# Substitutions in a minibinder against the transporter protein MlaB

## The target surface and the starting design

D26 is an acid set in a largely nonpolar stretch of the target, the MlaB component of an Mla ABC-type transporter from *Aquimonas*. V25, A28, A29 and L32 lie near it on the helical surface. A56, A59, C60 and L63 add more small or greasy side chains, while S55, R66, Q67 and H91 offer polar groups. The Mla system helps maintain the lipid asymmetry of the bacterial outer membrane, and MlaB contains a STAS domain.

Target sequence: MSKAEPALRARFEAGVLQLQGRLGVDEAAQLLAETTQHAAGLQRIDLGALDDIDSAGVACLHLLQRQARAAGRTLVLQPVSPRYRAICIAHRLSID

The binder was an 82-residue helical minibinder. The structure model could not place the starting design with confidence, so its contacts were unknown.

Starting sequence: MSEEEREKLKEEVKRLVDAYLRSDNKEEYIEKLAEKLGLIPEIIKAFLSRYSSDDISEERREKLINFLLLAHAIEAEAREEQ

A model of the two together, with the target as the first chain:
């Protein structure tokens, strides 16, 4: 019986958290744990290899950016996808 | 926040999420959740829009409730640090 691969996979290197797979409500706790583990060094989240994201995933990323800004840090989401942009526009969330 | 206060908030959020899922008036419960959690309605709506029906699994519902509580804690901490 083979182990199932988790839906969200993350790799942290040189201040960048690269995401792969899916990011939605089911994966939010894992994302928050990953960003908390690397909080002091985290500068950018790379969405370029992410296969799927929904409005819950976008909201989660926005909350992380708010938390970083409140702590005096800038957390950049780059690259982003057309789907990420469309969801932000539909829900009136800033892309920055 | 005390453990008792945290449990009361969790029960209220669970009640509001359950009402959201069953209601034809989704916006009413988005506004109530936003007020209760100290979050802007747009963030609540973005988070909940995928889950518009009462057919969501109990596991996914519990994850949704727990995430909203965490979002509340994040926002409260961010406001305190300003």
């Amino acid at each position: 019986m083979s182990k199932a691969e988790p839906a969200l996979r993350a790799r942290f290197e040189a201040g960048v958290l690269q995401l792969q797979g899916r990011l939605g409500v089911d994966e939010a706790a894992q994302l928050l744990a990953e960003t908390t583990q690397h909080a002091a060094g985290l500068q950018r989240i790379d969405l370029g290899a992410l296969d799927d994201i929904d409005s819950a995933g976008v909201a989660c990323l926005h909350l992380l950016q708010r938390q970083a800004r409140a702590a005096g840090r800038t957390l950049v989401l780059q690259p982003v996808s057309p789907r990420y942009r469309a969801i932000c526009i539909a829900h009136r969330l800033s892309i920055d | 926040m005390s453990e008792e206060e945290r449990e009361k908030l969790k029960e209220e959020v669970k009640r509001l999420v359950d009402a959201y899922l069953r209601s034809d008036n989704k916006e009413e419960y988005i506004e109530k959740l936003a007020e209760k959690l100290g979050l802007i309605p747009e963030i609540i709506k973005a988070f909940l829009s995928r889950y518009s029906s009462d057919d969501i699994s109990e596991e996914r519902r519990e994850k949704l409730i727990n995430f909203l509580l965490l979002a509340h804690a994040i926002e409260a901490e961010a406001r305190e640090e300003q």

Structures and outcomes alike were computed: changes in binding were judged by how a structure-prediction model scored the interface, not by laboratory measurement. Each mutant below was compared with the reference, meaning the best design up to that point.

## A71G and E75Q

The first mutant combined two substitutions in binder helix 4, A71G and E75Q. It ranked lower than the reference, which was kept. Glycine removed a methyl group, and glutamine replaced a negative charge with a neutral amide. Neither protein had a reliable pose, so contacts could not explain the result. Glycine's tendency to loosen helices may have contributed.

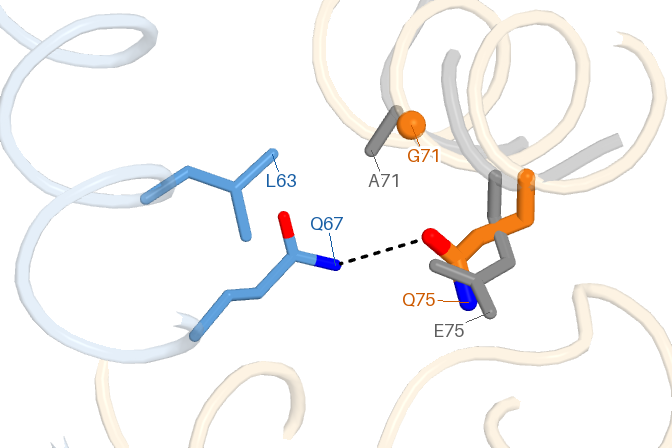
Close-up of A71G and E75Q, with old side chains gray, new ones orange and the target's L63 and Q67 blue; the old binder is laid onto the new pose. Throughout, dashed lines are the polar contacts of just the one model drawn; the description keeps to bonds found in a majority of the models.

## I43V and A78D

I43V trimmed a nonpolar side chain in binder helix 3, and A78D put an acid near the end of helix 4. This mutant was inferior by the score, and the reference stayed in place. Again neither position had a trustworthy contact before or after. The added charge at position 78 may have been unwelcome, but the pair does not separate the two effects.

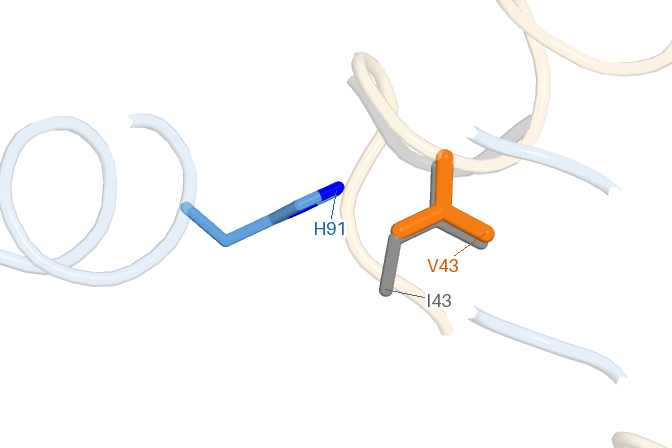
Close-up of I43V near the target's H91, with the old binder laid onto the new pose.

## I74S and E81R

Both substitutions, I74S and E81R, fell in the last part of binder helix 4. The mutant ranked far higher and became the new reference. It also gained a confident pose, in which S74 hydrogen-bonded to the target's Q67. R81, now basic instead of acidic, had no steady target contact. A small polar side chain probably suits the amide of Q67 better than isoleucine does, although the gain belongs to the pair.

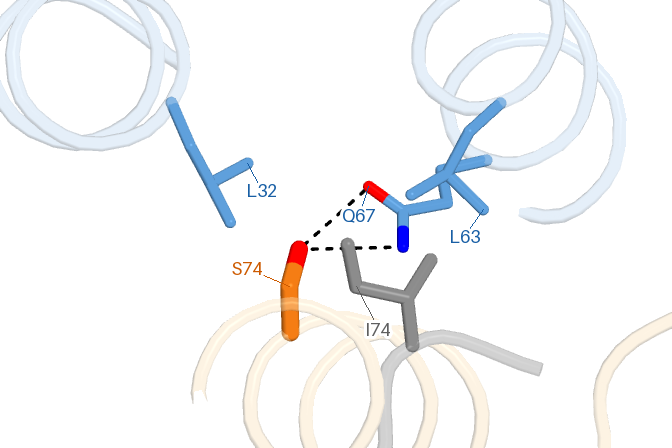
Close-up of I74S with the target's L32, L63 and Q67.

## F47R and Y51L

F47R altered binder helix 3, and Y51L altered the loop after it. The mutant came out far behind in the prediction and was set aside. In the reference, F47 had rested against V25, A28 and A56 of the target, and Y51 had covered V25. With R47 and L51 the model no longer gave a reliable pose. A charged arginine is likely a poor substitute for phenylalanine among such nonpolar neighbors.

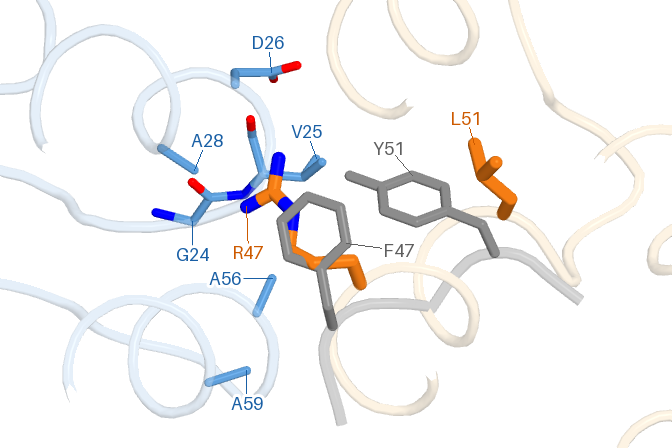
Close-up of F47R and Y51L with the target's G24, V25, D26, A28, A56 and A59; the mutant is laid onto the earlier design's pose.

## I40R and S49E

I40R lay in the loop before binder helix 3 and S49E within that helix. Together they ranked worse, so the reference did not change. I40 had lain against the target's R66; R40 instead used its side chain to hydrogen-bond to the backbone of R92. S49 had hydrogen-bonded to S55, whereas E49 bonded to and lay against H91. Elsewhere, K63 lost its salt bridge with D26 and E75 its hydrogen bond to Q67. The new polar contacts perhaps did not repay what was lost.

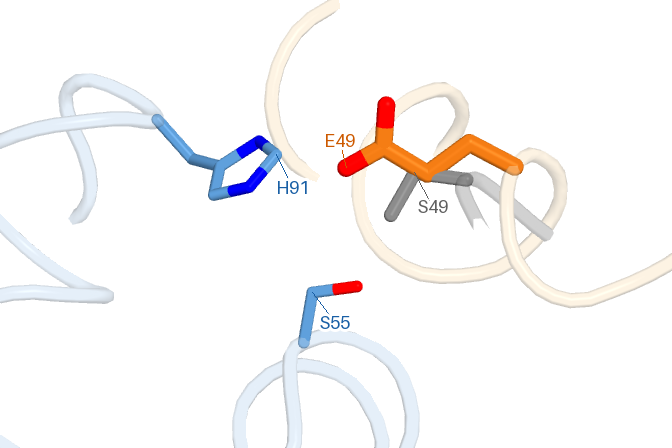
Close-up of S49E with the target's S55 and H91.

## A46W and Q82V

A46W enlarged a side chain in binder helix 3, and Q82V changed the C-terminal residue. The mutant was computed to be far less favorable than the reference, which was retained. A46 had hydrogen-bonded to S55 through its backbone and touched H91 closely, while the side chain of Q82 had bonded to the backbone of A70. No dependable pose survived. Tryptophan may simply have been too bulky at position 46, but the loss of Q82 could also matter.

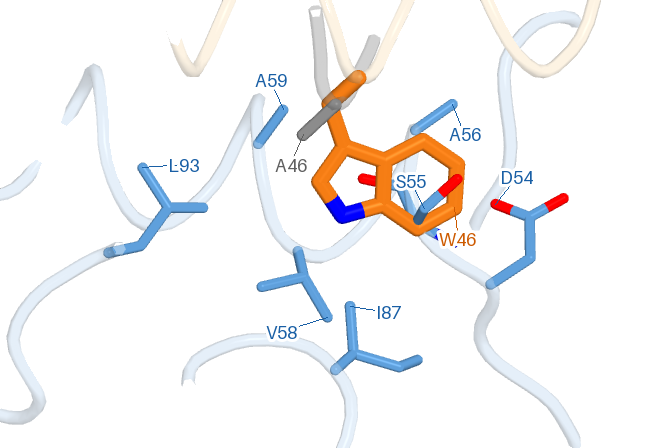
Close-up of A46W with the target's D54, S55, A56, V58, A59, I87 and L93; the mutant is laid onto the earlier design's pose.

## F47I and L64W

F47I and L64W changed nonpolar residues in binder helices 3 and 4. The mutant was level with the reference and was not adopted. I47 exchanged the contacts of F47 with V25, A28 and A56 for one with A59, and W64 lost L64's steady contact with V25. Binder residue F67 moved onto V25 and A56, and S74 added a backbone hydrogen bond to Q67. Against this, I43 left H62, Y51 left V25, and R60 lost its salt bridge with D26. Gains and losses may have roughly offset each other.

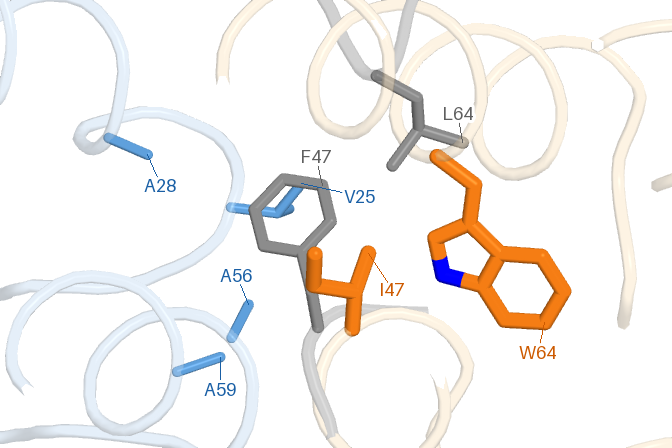
Close-up of F47I and L64W with the target's V25, A28, A56 and A59.

## A46L and F67A

A46L lengthened a side chain in binder helix 3, while F67A shortened one in helix 4. This mutant ranked better and became the reference. L46 kept the backbone hydrogen bond to S55 and now covered S55, V58, A59, H91 and L93, where A46 had reached only H91. A67 merely grazed V25 and A28, giving up the contacts of F67 with A28, L32 and C60. F47 shifted from V25 toward A59 and C60, and R60 came near the like-charged R22. The larger nonpolar surface of leucine probably helped, though F67A was not tested apart.

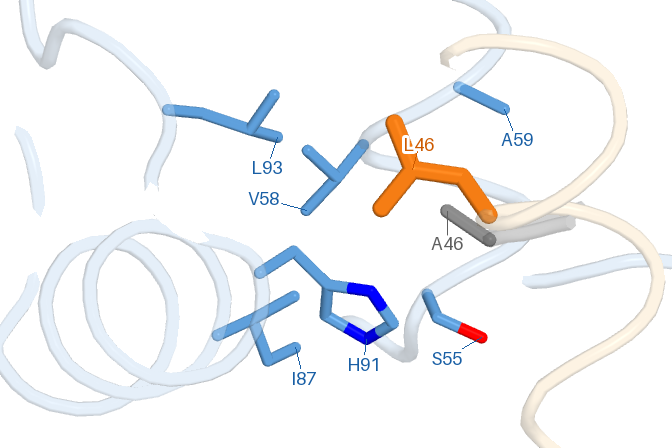
Close-up of A46L with the target's S55, V58, A59, I87, H91 and L93.

## Y51W and R60K

Y51W changed the loop after binder helix 3, and R60K swapped one base for another in helix 4. The prediction put the mutant on a par with the reference, which was kept. W51 lay more firmly against V25 than Y51 had. K60 retained the salt bridge with D26 and no longer sat close to R22, while L46 lost its contact with S55. Either base can evidently pair with D26 in the model, which may be why little changed.

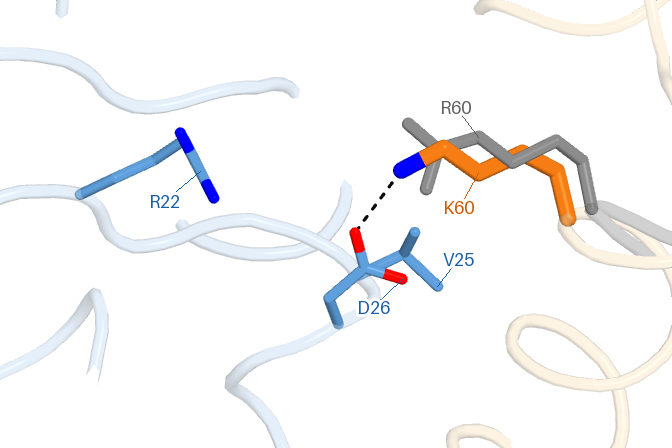
Close-up of R60K with the target's R22, V25 and D26.

## L46M and E75G

L46M altered binder helix 3, and E75G altered helix 4. The mutant ranked far lower, leaving the reference unchanged. M46 kept every contact of L46 and added a backbone-to-backbone hydrogen bond with A56, so its own contacts do not explain the drop. G75 lost the hydrogen bond E75 had made to Q67. The pose also shifted: I40 left R66, E42 left L93, and R60 moved away from R22. Glycine's flexibility within a helix may have contributed.

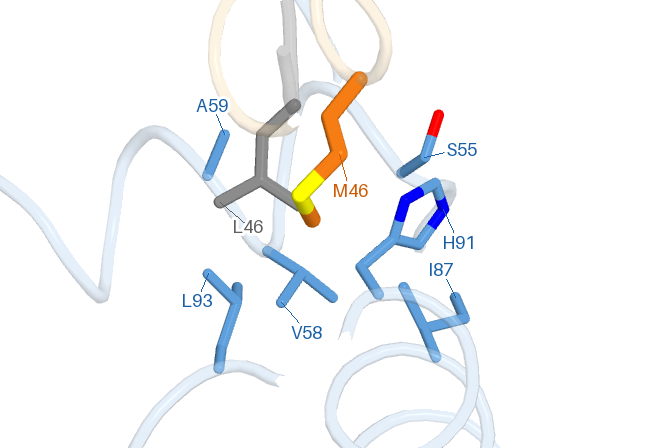
Close-up of L46M with the target's S55, V58, A59, I87, H91 and L93.

## R60D and E75A

R60D reversed a charge in binder helix 4, and E75A removed an acid further along it. By the score this mutant was far inferior, and it was not carried forward. R60 had formed a salt bridge with D26 despite lying near R22, and E75 had hydrogen-bonded to Q67. Neither replacement had a reliable pose. An aspartate facing D26 would be expected to repel it, a plausible reason for the fall, although E75A came along with it.

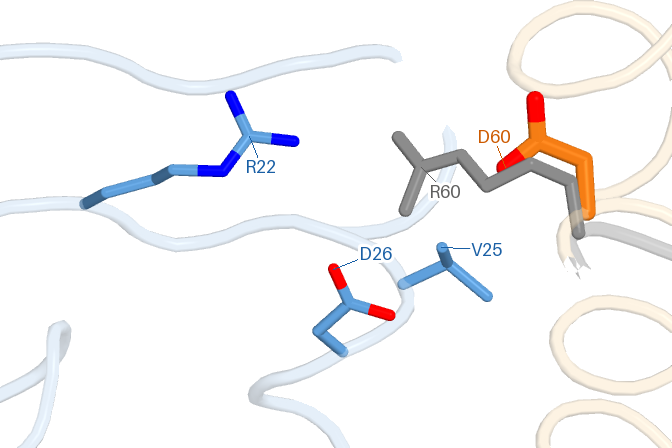
Close-up of R60D with the target's R22, V25 and D26; the mutant is laid onto the earlier design's pose.

## S49A and L70A

S49A and L70A reduced two side chains to alanine, in binder helices 3 and 4. The mutant came out ahead in the prediction and became the new reference. A49 lost the hydrogen bond to S55 and only brushed S55 and H91. A70 still lay against A29, as L70 had, and S74 gained contact with L32. E42 lost its contact with L93, and R50 its salt bridge with D54. The smaller residue at position 70 may fit better beside A29, but the pair leaves credit undivided.

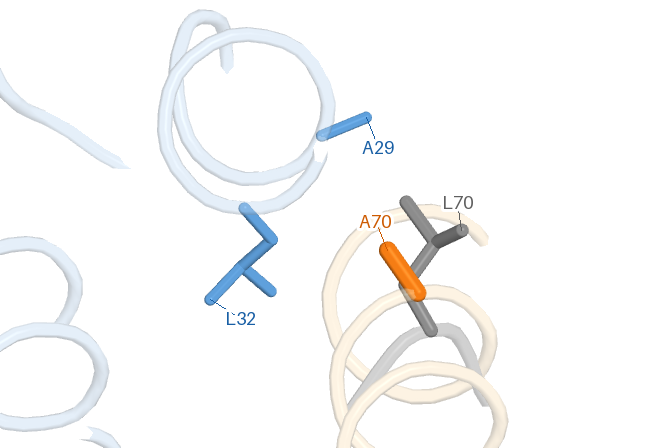
Close-up of L70A with the target's A29 and L32.

## L46F and A78V

L46F introduced an aromatic ring in binder helix 3, and A78V enlarged a side chain in helix 4. The mutant ranked worse than the reference, which remained. F46 kept the backbone hydrogen bond to S55 and the contacts with A59 and H91, adding S55 and V58 but losing L93. V78 stayed against Q67, as A78 had. S74 lost its backbone hydrogen bond to Q67, and Q82 its contact with A70. The added bulk may have disturbed these neighbors.

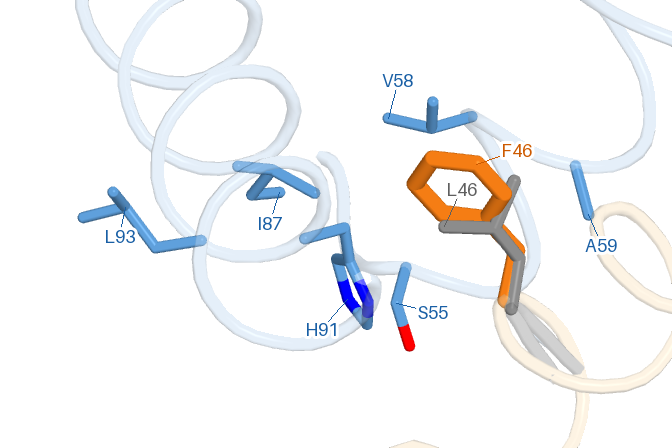
Close-up of L46F with the target's S55, V58, A59, I87, H91 and L93.

## I40P and A67V

I40P changed the loop before binder helix 3, and A67V added a little bulk in helix 4. The score was essentially unchanged, and the reference was kept. P40 held the contact with R66, and V67 sat more firmly on A28 than A67 had. R50 gained contact with V25, a salt bridge with D54 and a backbone hydrogen bond to S55. K63 lost D26, however, and A70 lost A29. Both replacements stayed nonpolar, which may explain their tolerance.

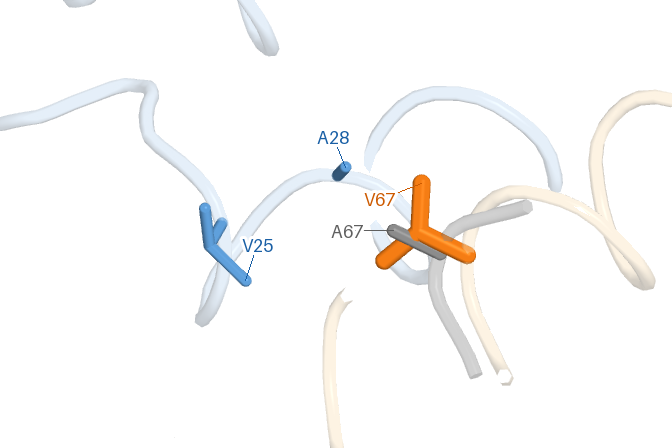
Close-up of A67V with the target's V25 and A28.

## K63A and A71E

K63A removed a base from binder helix 4, and A71E added an acid to the same helix. This mutant ranked far worse and was discarded. K63 had lain along D26, while A71 had lightly touched L32 and L63. The confident pose disappeared with the double change. A glutamate charge is probably poorly matched to those two leucines, but losing the lysine beside D26 may also have counted.

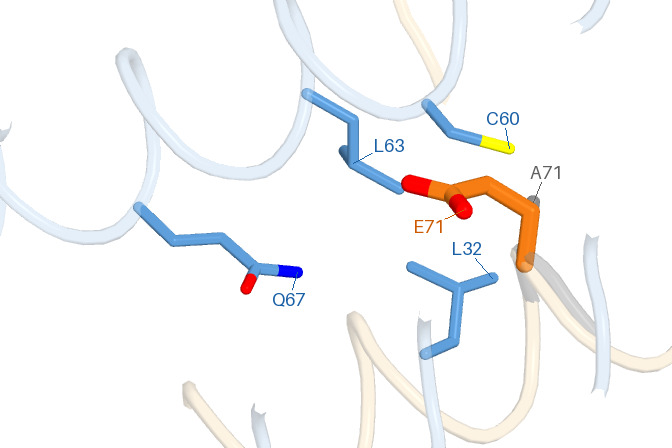
Close-up of A71E with the target's L32, C60, L63 and Q67; the mutant is laid onto the earlier design's pose.

## R50G and I56V

R50G and I56V both changed loop residues between binder helices 3 and 4. The mutant was computed to be about as favorable as the reference and was not adopted. R50 had rested on D54, whereas G50 only skimmed S55. Position 56 had no steady target contact with either side chain, and L64 lost its contact with V25. The contact with D54 may therefore add little to predicted binding.

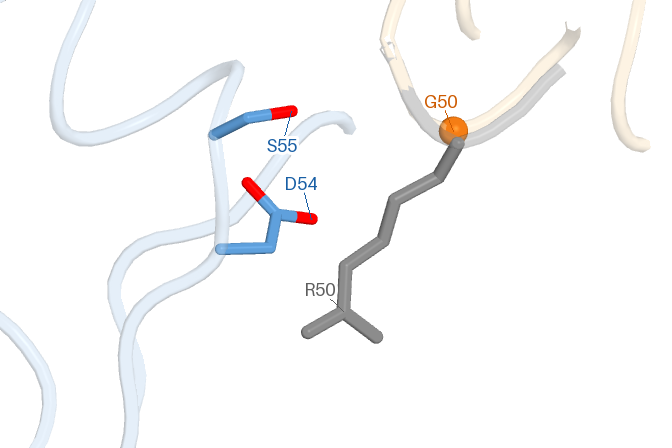
Close-up of R50G with the target's D54 and S55.

## I40T and A71I

I40T made a loop residue more polar, and A71I enlarged a residue in binder helix 4. The mutant fell far behind by the score, and the reference stood. T40 had only a slight contact with R66, while I71 lay squarely on L63. E42 regained L93, and R50 reached V25 and formed a salt bridge with D54. Yet F47 left C60, K63 left D26, and A70 left A29. Isoleucine may be too large for position 71, despite its added contact.

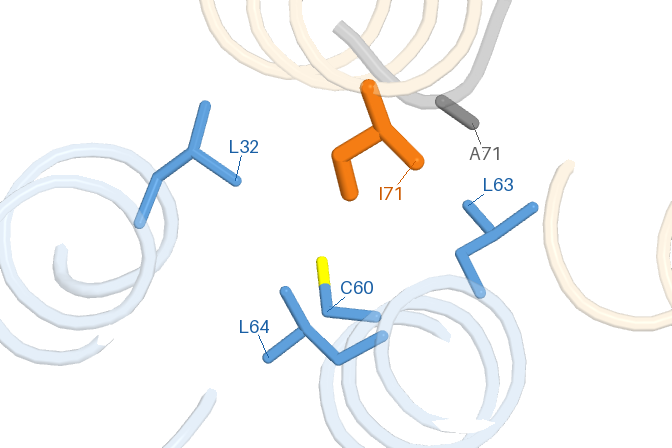
Close-up of A71I with the target's L32, C60, L63 and L64; the old binder is laid onto the new pose.

## A67K and A70I

A67K and A70I replaced two alanines in binder helix 4, one with a charged side chain and one with a bulkier nonpolar one. The mutant ranked far below the reference and was rejected. A67 had lightly touched V25 and A28, and A70 had lain against A29. No reliable pose remained. Lysine's charge may be costly beside V25 and A28, though the bulk of I70 could be equally to blame.

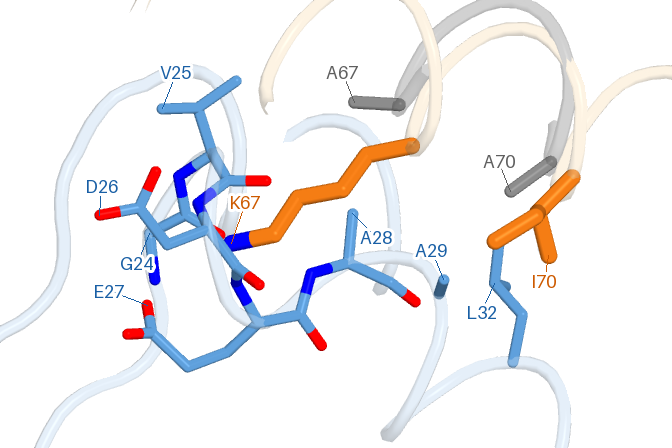
Close-up of A67K and A70I with the target's G24, V25, D26, E27, A28, A29 and L32; the mutant is laid onto the earlier design's pose.

## Y51F and E75A

Y51F removed a hydroxyl in the loop after binder helix 3, and E75A removed an acid from helix 4. The mutant was neither superior nor inferior by the score, so the reference was retained. F51 lay more closely against V25 than Y51 had. A75 only grazed Q67, losing the hydrogen bond made by E75. That bond may be dispensable, unless F51 compensated for its loss.

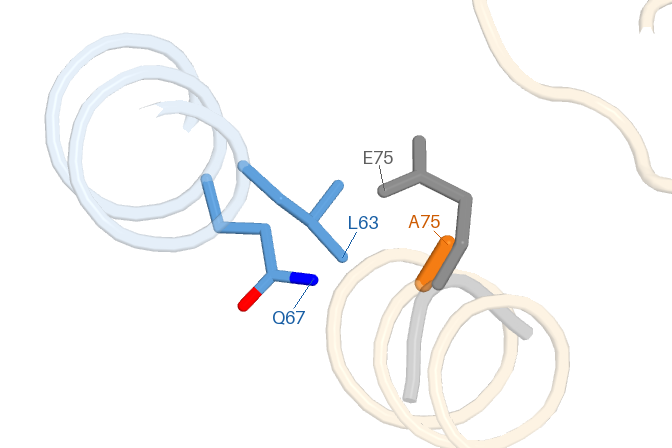
Close-up of E75A with the target's L63 and Q67.

## The best design

The best design overall was the mutant that introduced S49A and L70A, which also carried I74S, E81R, A46L and F67A. It ranked far higher than the starting design, and its interface was predicted with confidence.

Best sequence: MSEEEREKLKEEVKRLVDAYLRSDNKEEYIEKLAEKLGLIPEIIKLFLARYSSDDISEERREKLINALLAAHASEAEARERQ

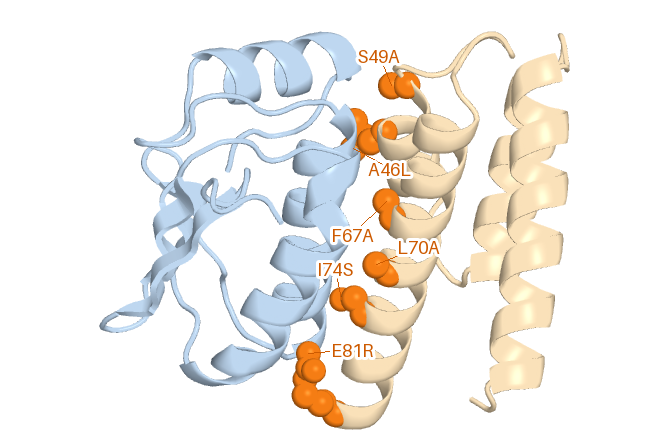
The whole complex of the best design, with the target pale blue, the binder pale orange and the side chains that differ from the start shown as orange spheres.

## What this target wants from a binder

The predictions favor a nonpolar core from binder helix 3. F47 covers A56, A59 and C60, and I43 sits on H62 and L63. Position 47 tolerated isoleucine in one pair, but arginine appeared in a far worse one. At position 46, leucine covers A59, H91 and L93 while its backbone bonds to S55. Tryptophan, phenylalanine and methionine there all ranked lower, always alongside a second substitution, so size alone is not a proven rule.

Near D26, the predictions favor bases. R60 forms a salt bridge with it and K63 lies along it. Lysine also served at position 60, whereas aspartate there and alanine at position 63 each belonged to a far worse pair.

Where binder helix 4 runs close to the target, small side chains look safest. A70 fits against A29. At position 71, glycine, glutamate and isoleucine all came in lower-ranked pairs, which favors alanine. Position 67 accepted alanine or valine, but lysine there, together with I70, ranked far lower. Further along, S74 hydrogen-bonds to Q67, and A78 also rests on Q67; aspartate and valine at position 78 both appeared in lower-ranked pairs. The hydrogen bond from E75 seems less essential, since alanine there was tolerated alongside F51.

The loops are more forgiving in places. Position 40 favors a nonpolar residue against R66: proline was tolerated, while arginine and threonine came in worse pairs. An aromatic residue at position 51 can cover V25, and glycine at position 50 cost little. The main things to avoid are charges against the nonpolar patch, an acid facing D26, and extra bulk where alanine already fits. Most of these lessons come from paired substitutions, so they are best treated as predictions to test one change at a time.